# Side-chain swaps in a minibinder against a DUF3024 protein

The starting design was an 81-residue, three-helix minibinder set against a DUF3024 domain-containing protein from *Actinopolymorpha pittospori*. All structures and outcomes described here were computed, and none was verified in the laboratory.

Target sequence: MTINDALGAVEARLAARRDTSETYARKLKDRLDGLYETKVYELGDTWAVQVRYPQDRTTWLTIRCVMYDDKPHWEWSRWLRSIADGDDLEAVVVYLRRLFAGQLT

Starting design: SYESKEVREERRELLEKILKPAEDDIEKYIETLKEMLKAAKKRIKKAKKKGKYELYRQYKEMYKAASNSLKRALKRLEKNQ

The predicted pose of the binder on its target:
Amino acid sequence: MTINDALGAVEARLAARRDTSETYARKLKDRLDGLYETKVYELGDTWAVQVRYPQDRTTWLTIRCVMYDDKPHWEWSRWLRSIADGDDLEAVVVYLRRLFAGQLT
Amino acid sequence: SYESKEVREERRELLEKILKPAEDDIEKYIETLKEMLKAAKKRIKKAKKKGKYELYRQYKEMYKAASNSLKRALKRLEKNQ
């Protein structure tokens, strides 16, 4: 294995992680359509979904699709708090419903 | 962001694969490490300029690992002279 092959492999792996995070972020946006006002966008090395607070139109919550060992995971960006596995879109919906109802700290 | 043990081990394995052809030749081993440091430094600068911060961090960790290996190899060479 050449030096350039090894360094290129690192870059290729991170690019694949970014592509995966985009797919997951778009799936989450699709699941939240009709429930909340959302935006999907690229944020640093990953993709994220912004969700507008229903009771405070000036406030947005950002959920990032972070890759833990190449596995997608949902994280609340502001507090770096884990929400759910990337495949568990319903857990994100439950989390948001509880958060907006004031049932989370 | 959190980095698992598996990711660290994969990064170490890449360095080991680069060094394997020179494992029995200390001077070639040192030369390979110097080439690795030069190449990694170039990629670190490029990643920083493009704002690719996770790639920058990964290349910095590879640079650090190769630098430590070089220091150990130079100490071994010095002791054997």

The binder lay mainly along the target's first helix. Binder L14, K17 and I18 covered target M1, I3 and A6, while binder M36, L55, Q58, Y59 and M62 covered a hydrophobic stripe of target I3, L7, V10 and L14. Salt bridges joined binder E10 to target R13 and binder R43 to target E11. Each mutant was made from and compared with the template, the best design up to that point.

## E to A at position 6, E to Q at 10, I to Q at 18

This mutant was computed to be strongly unfavorable, and its placement was uncertain. It removed an acid near target D69, but also the charge paired with target R13 and the isoleucine against target I3 and A6. Either loss could have outweighed the relief from repulsion.

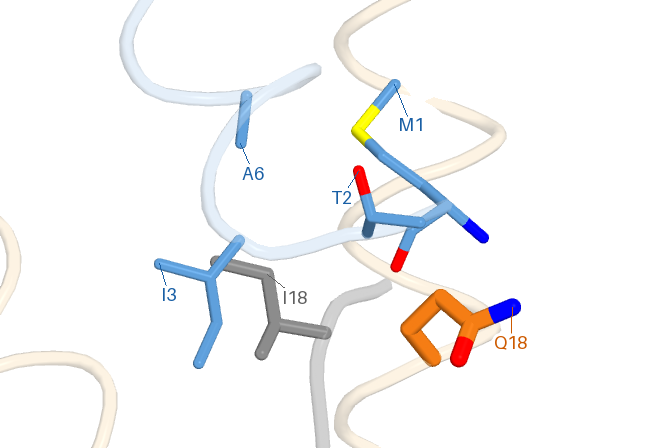
I to Q at position 18, overlaid on the template's pose, with the old side chain gray, the new orange, and target M1, T2, I3 and A6 blue. Only one of the repeated predictions is pictured each time, with dashes for its possible hydrogen bonds; some don't hold up in repeat predictions, and the text doesn't count them.

## L to Y at position 55, Q to M at 58

Computed binding fell sharply, and no reliable pose emerged. Binder L55 had nestled among target V10, E11 and L14, with binder Q58 also on V10. Tyrosine may have been too bulky there, although neither swap was tested alone.

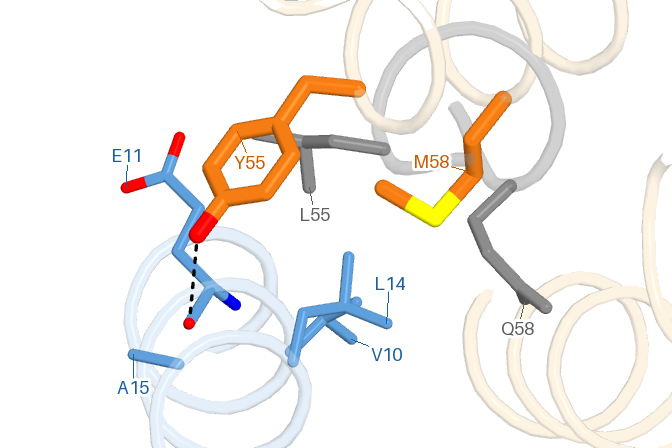
L to Y at position 55 and Q to M at 58, with target V10, E11 and L14.

## E to D at position 54, M to G at 62

The pair was predicted to destabilize the complex greatly, leaving its geometry unresolved. Binder E54 had rested on target L14 and D45, and binder M62 on target L7. Aspartate shortened one side chain, while glycine removed the other and probably weakened the third helix.

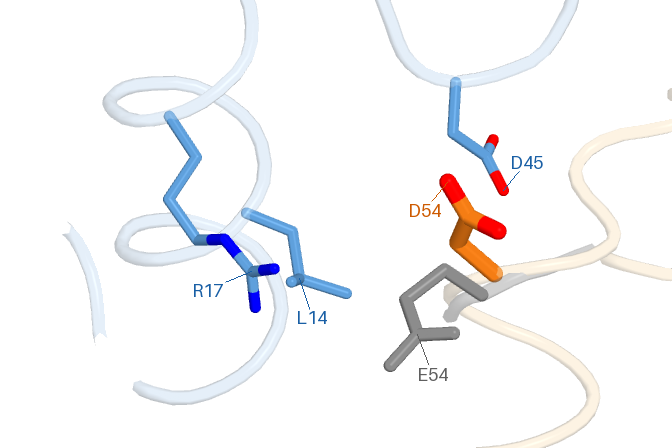
E to D at position 54 on the template's pose, with target L14, R17 and D45.

## M to F at position 36, K to Y at 52

Computed binding rose sharply, and this mutant became the template. Binder F36 kept methionine's contacts with target I3 and L7, offering a larger, more rigid surface. Binder Y52 lay against target R18, whereas lysine had only grazed target E11. Either ring could have supplied the gain. Binder E6 also left the like-charged target D69, and binder Q58 left target V10.

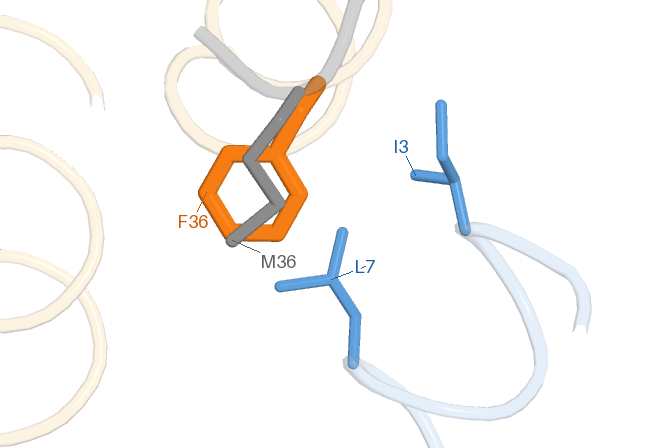
M to F at position 36, with target I3 and L7.

## K to V at position 17, Y to Q at 52, Y to N at 53

These swaps were computed to be unfavorable. Binder V17 still met target M1, but binder Q52 lost the packing against target R18, and binder N53 lost a marginal contact with target D45. This suggested that the ring at position 52 had been useful.

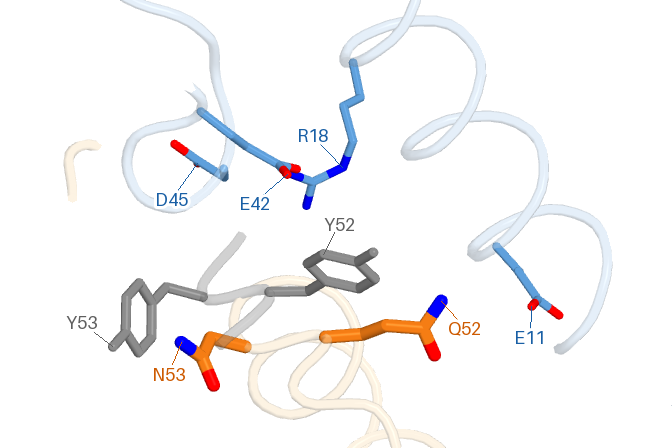
Y to Q at position 52 and Y to N at 53, with target E11, R18, E42 and D45.

## V to L at position 7, E to D at 10, E to P at 35

Computed binding went down. Binder position 7 shifted from target D69 to R13 and L14, binder D10 formed a salt bridge with target R13, and binder P35 met target I3. Against these gains, binder S4 lost its hydrogen bond to target D69, and proline may have strained the second helix.

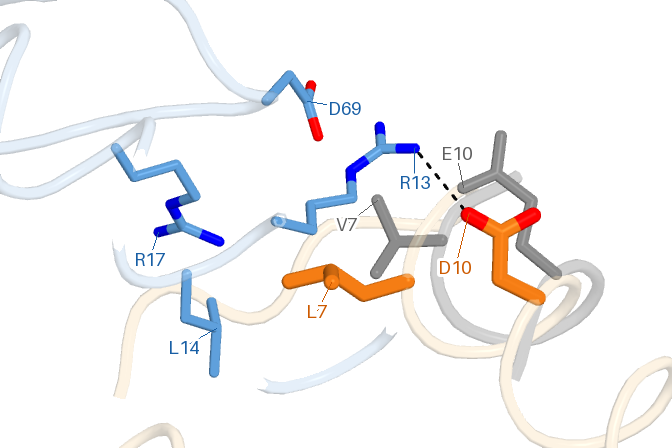
V to L at position 7 and E to D at 10, with target R13, L14, R17 and D69.

## I to A at position 18, E to D at 35, Q to K at 58

The mutant was predicted to destabilize the complex. Binder A18 only brushed target I3 and A6, where isoleucine had packed, and position 35 remained peripheral. Binder K58 gave up a hydrogen bond to target R13 and brought positive charge near target R17. Poorer packing and repulsion were both plausible causes.

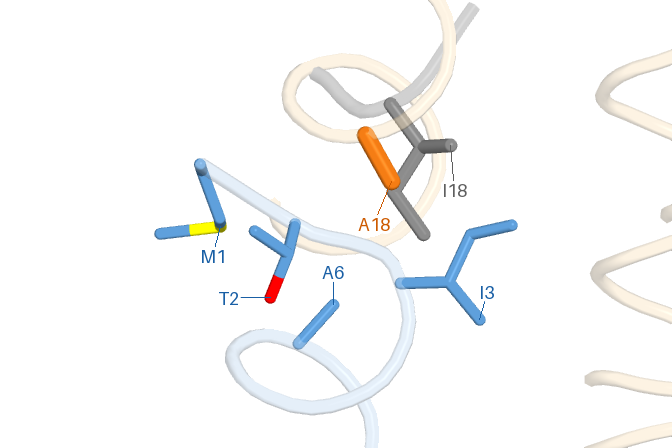
I to A at position 18, with target M1, T2, I3 and A6.

## A to V at position 39, R to D at 43, Q to F at 58

This combination was computed to be highly unfavorable. Binder R43 had hydrogen-bonded to target N4, lain on L7 and paired with E11, whereas the short, acidic aspartate scarcely reached L7. Binder V39 met target I3, and binder F58 traded the bond to target R13 for packing on V10, apparently without compensating.

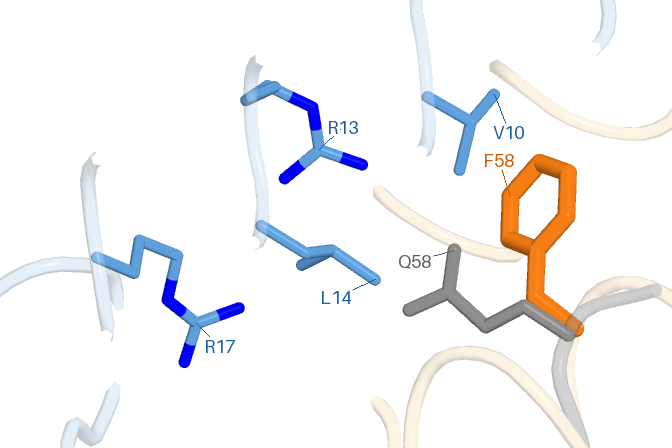
Q to F at position 58, with target V10, R13, L14 and R17.

## V to D at position 7, A to K at 39

Computed binding was essentially unchanged, so the template was retained. Binder position 7 left target D69 to form salt bridges with target R13 and R17, while binder K39 rested on target I3. The added contacts did not explain the flat result.

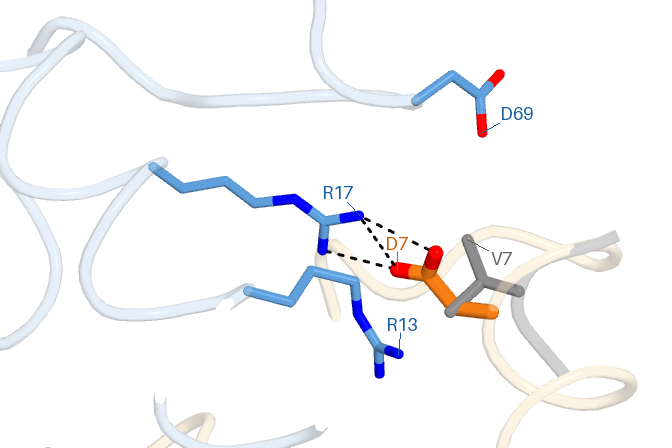
V to D at position 7, with target R13, R17 and D69.

## V to D at position 7, K to E at 20, Y to P at 53

These swaps were predicted to stabilize the complex and were carried forward as the new template. Binder D7 again bridged target R13 and R17, while binder E20, like the lysine before it, made no lasting contact. Binder P53 fitted against target G44 and D45, where tyrosine had only skimmed D45. Proline is often tolerated at the start of a helix, as it appeared to be here.

Elsewhere, binder Y2 gained packing on target V66 and a backbone hydrogen bond with M67, and binder Y52 bonded to target E42, although binder S4 released target D69. No single swap could be credited.

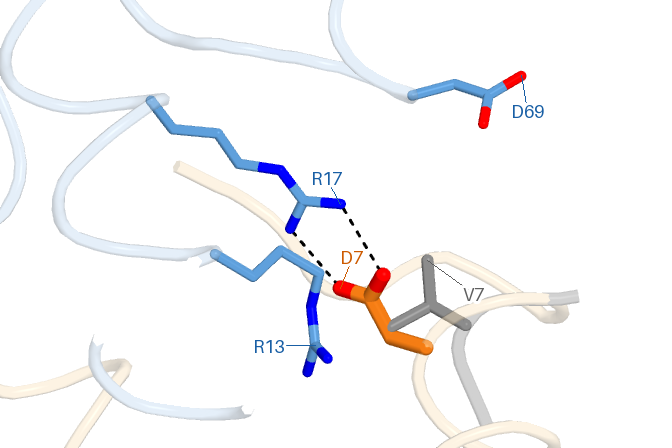
V to D at position 7, shown beside target R13, R17 and D69.

## S to D at position 1, D to T at 7, F to R at 36

Computed binding dropped steeply, and the binder could not be placed reliably. Binder S1 had touched target M67, and binder D7 had paired with target R13 and R17. Besides removing that pairing, the mutant put a charge where binder F36 had covered the hydrophobic target I3 and L7, probably a costly mismatch.

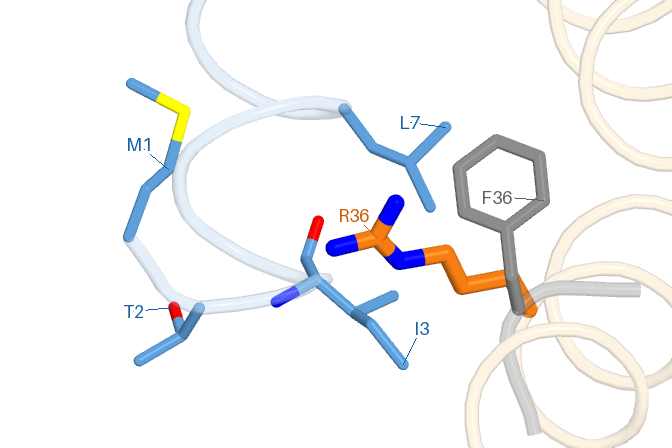
F to R at position 36 on the template's pose, with target M1, T2, I3 and L7.

## E to Q at position 10, Y to Q at 59, M to A at 62

A large destabilization was predicted, with no dependable pose. Binder Y59 and M62 had both covered target L7 and V10, and the tyrosine had bonded to the L7 backbone. Smaller side chains presumably exposed this patch, while binder Q10 lacked the charge to pair with target R13.

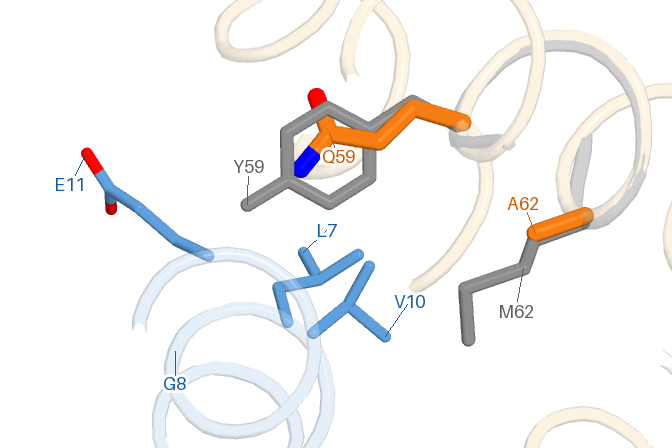
Y to Q at position 59 and M to A at 62 on the template's pose, with target L7, G8, V10 and E11.

## D to N at position 7, I to D at 18, Y to H at 59

The mutant was computed to be very unfavorable, and its docking was uncertain. It neutralized the partner of target R13 and R17 and placed an acid where isoleucine had met target I3 and A6. Histidine was also probably too short to reproduce tyrosine's bond to the target L7 backbone.

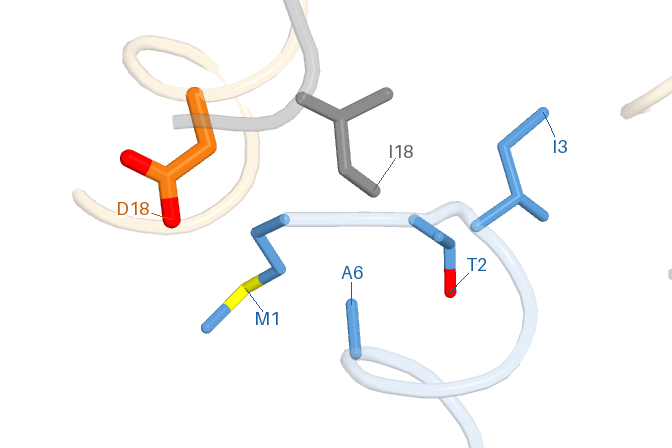
I to D at position 18 on the template's pose, with target M1, T2, I3 and A6.

## S to N at position 1, A to V at 40, Q to R at 58

Computed binding went down markedly. Binder R58 replaced a hydrogen bond to target R13 with positive charge near both R13 and R17, a likely source of repulsion. Binder N1 and Y2 lost contacts along target V66 to Y68. Closer packing of binder V40 on target L7 did not appear to offset these changes.

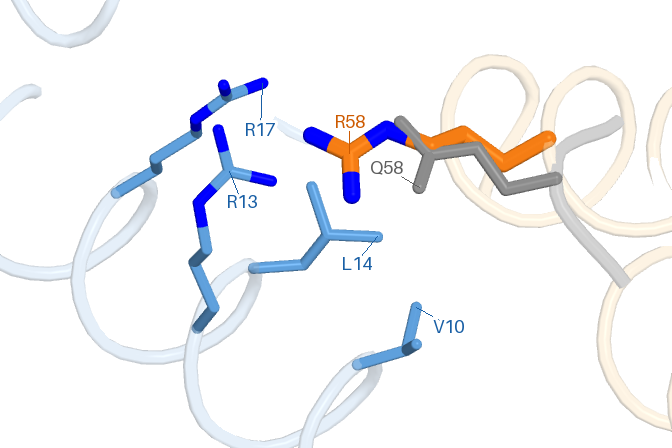
Q to R at position 58, with target V10, R13, L14 and R17.

## R to I at position 43, M to F at 62

The two swaps were predicted to destabilize the complex severely, and no trustworthy arrangement was found. Isoleucine could not reproduce arginine's polar bonds to target N4 and E11. Phenylalanine may also have fitted target L7 and V10 less readily than flexible methionine.

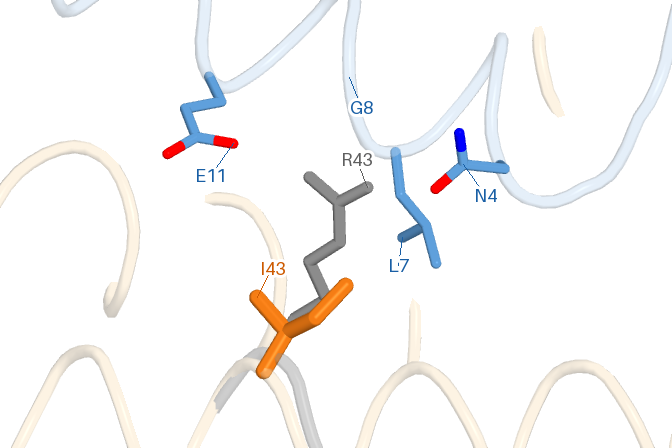
R to I at position 43 on the template's pose, with target N4, L7, G8 and E11.

## Y to F at position 2, I to D at 18

This pair was computed to be strongly unfavorable, leaving the pose in doubt. Binder F2 lacked the hydroxyl that had presumably bonded to target E75. Binder D18 again put charge at the hydrophobic site by target I3 and A6, plausibly the greater cost, though the two effects were not separated.

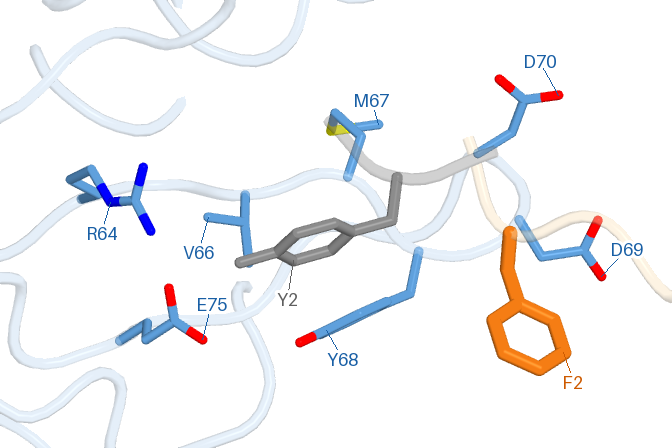
Y to F at position 2 on the template's pose, with target V66, M67, Y68 and E75.

## R to M at position 43, Y to E at 52

Computed binding fell far below the template's, and the binder adopted a different pose. Neither new side chain held a steady contact. Arginine had engaged target N4, L7 and E11, and tyrosine target R18 and E42, so one or both had probably helped orient the binder.

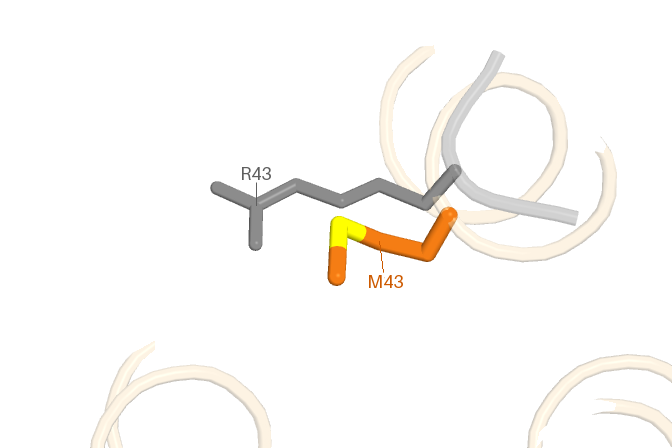
R to M at position 43, with the old binder overlaid on the new pose.

## E to I at position 10, F to A at 36

The swaps were predicted to destabilize the complex. Binder I10 lost the salt bridge to target R13, and binder A36 reached target I3 but no longer L7. Binder A40 now met target L7, perhaps softening that loss, while binder Y2 lost its backbone bond to target M67.

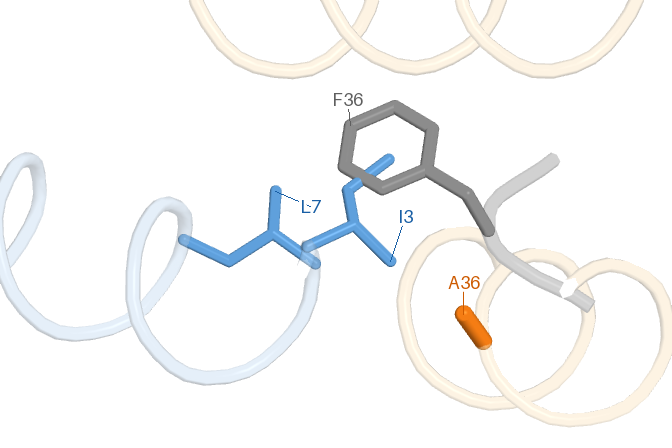
F to A at position 36, with target I3 and L7.

## The final design and what the predictions favored

The best design carried V to D at position 7, K to E at 20, M to F at 36, K to Y at 52 and Y to P at 53. Its interface was confidently modelled, and its computed binding was far above that of the start.

Final design: SYESKEDREERRELLEKILEPAEDDIEKYIETLKEFLKAAKKRIKKAKKKGYPELYRQYKEMYKAASNSLKRALKRLEKNQ

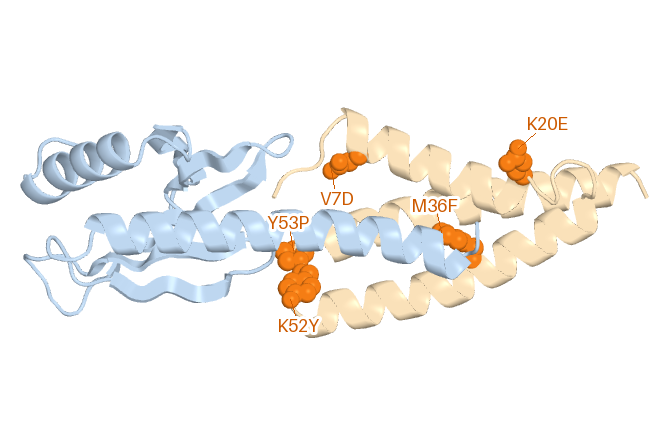
The final complex, with the target pale blue, the binder pale orange, and side chains that differ from the start as orange spheres.

The predictions favored hydrophobic cover of target I3, A6, L7, V10 and L14, supplied by binder L14, I18, F36, L55, Y59 and M62. Around it they favored matched polar partners: binder R43 for target N4 and E11, binder acids at 7 and 10 for the basic patch of target R13 and R17, and neutral binder Q58 for target R13. At the edges, binder Y52 met target R18 and E42, binder P53 met target G44 and D45, and binder Y2 lay along target V66 to Y68.

The predictions disfavored mutants that shrank the hydrophobic side chains or made them polar, put rings at binder 55 or 62, replaced binder R43 or Y52, placed positive charge at binder 58, or introduced proline or glycine mid-helix. Because swaps always came in groups, each of these position-level preferences remained an inference.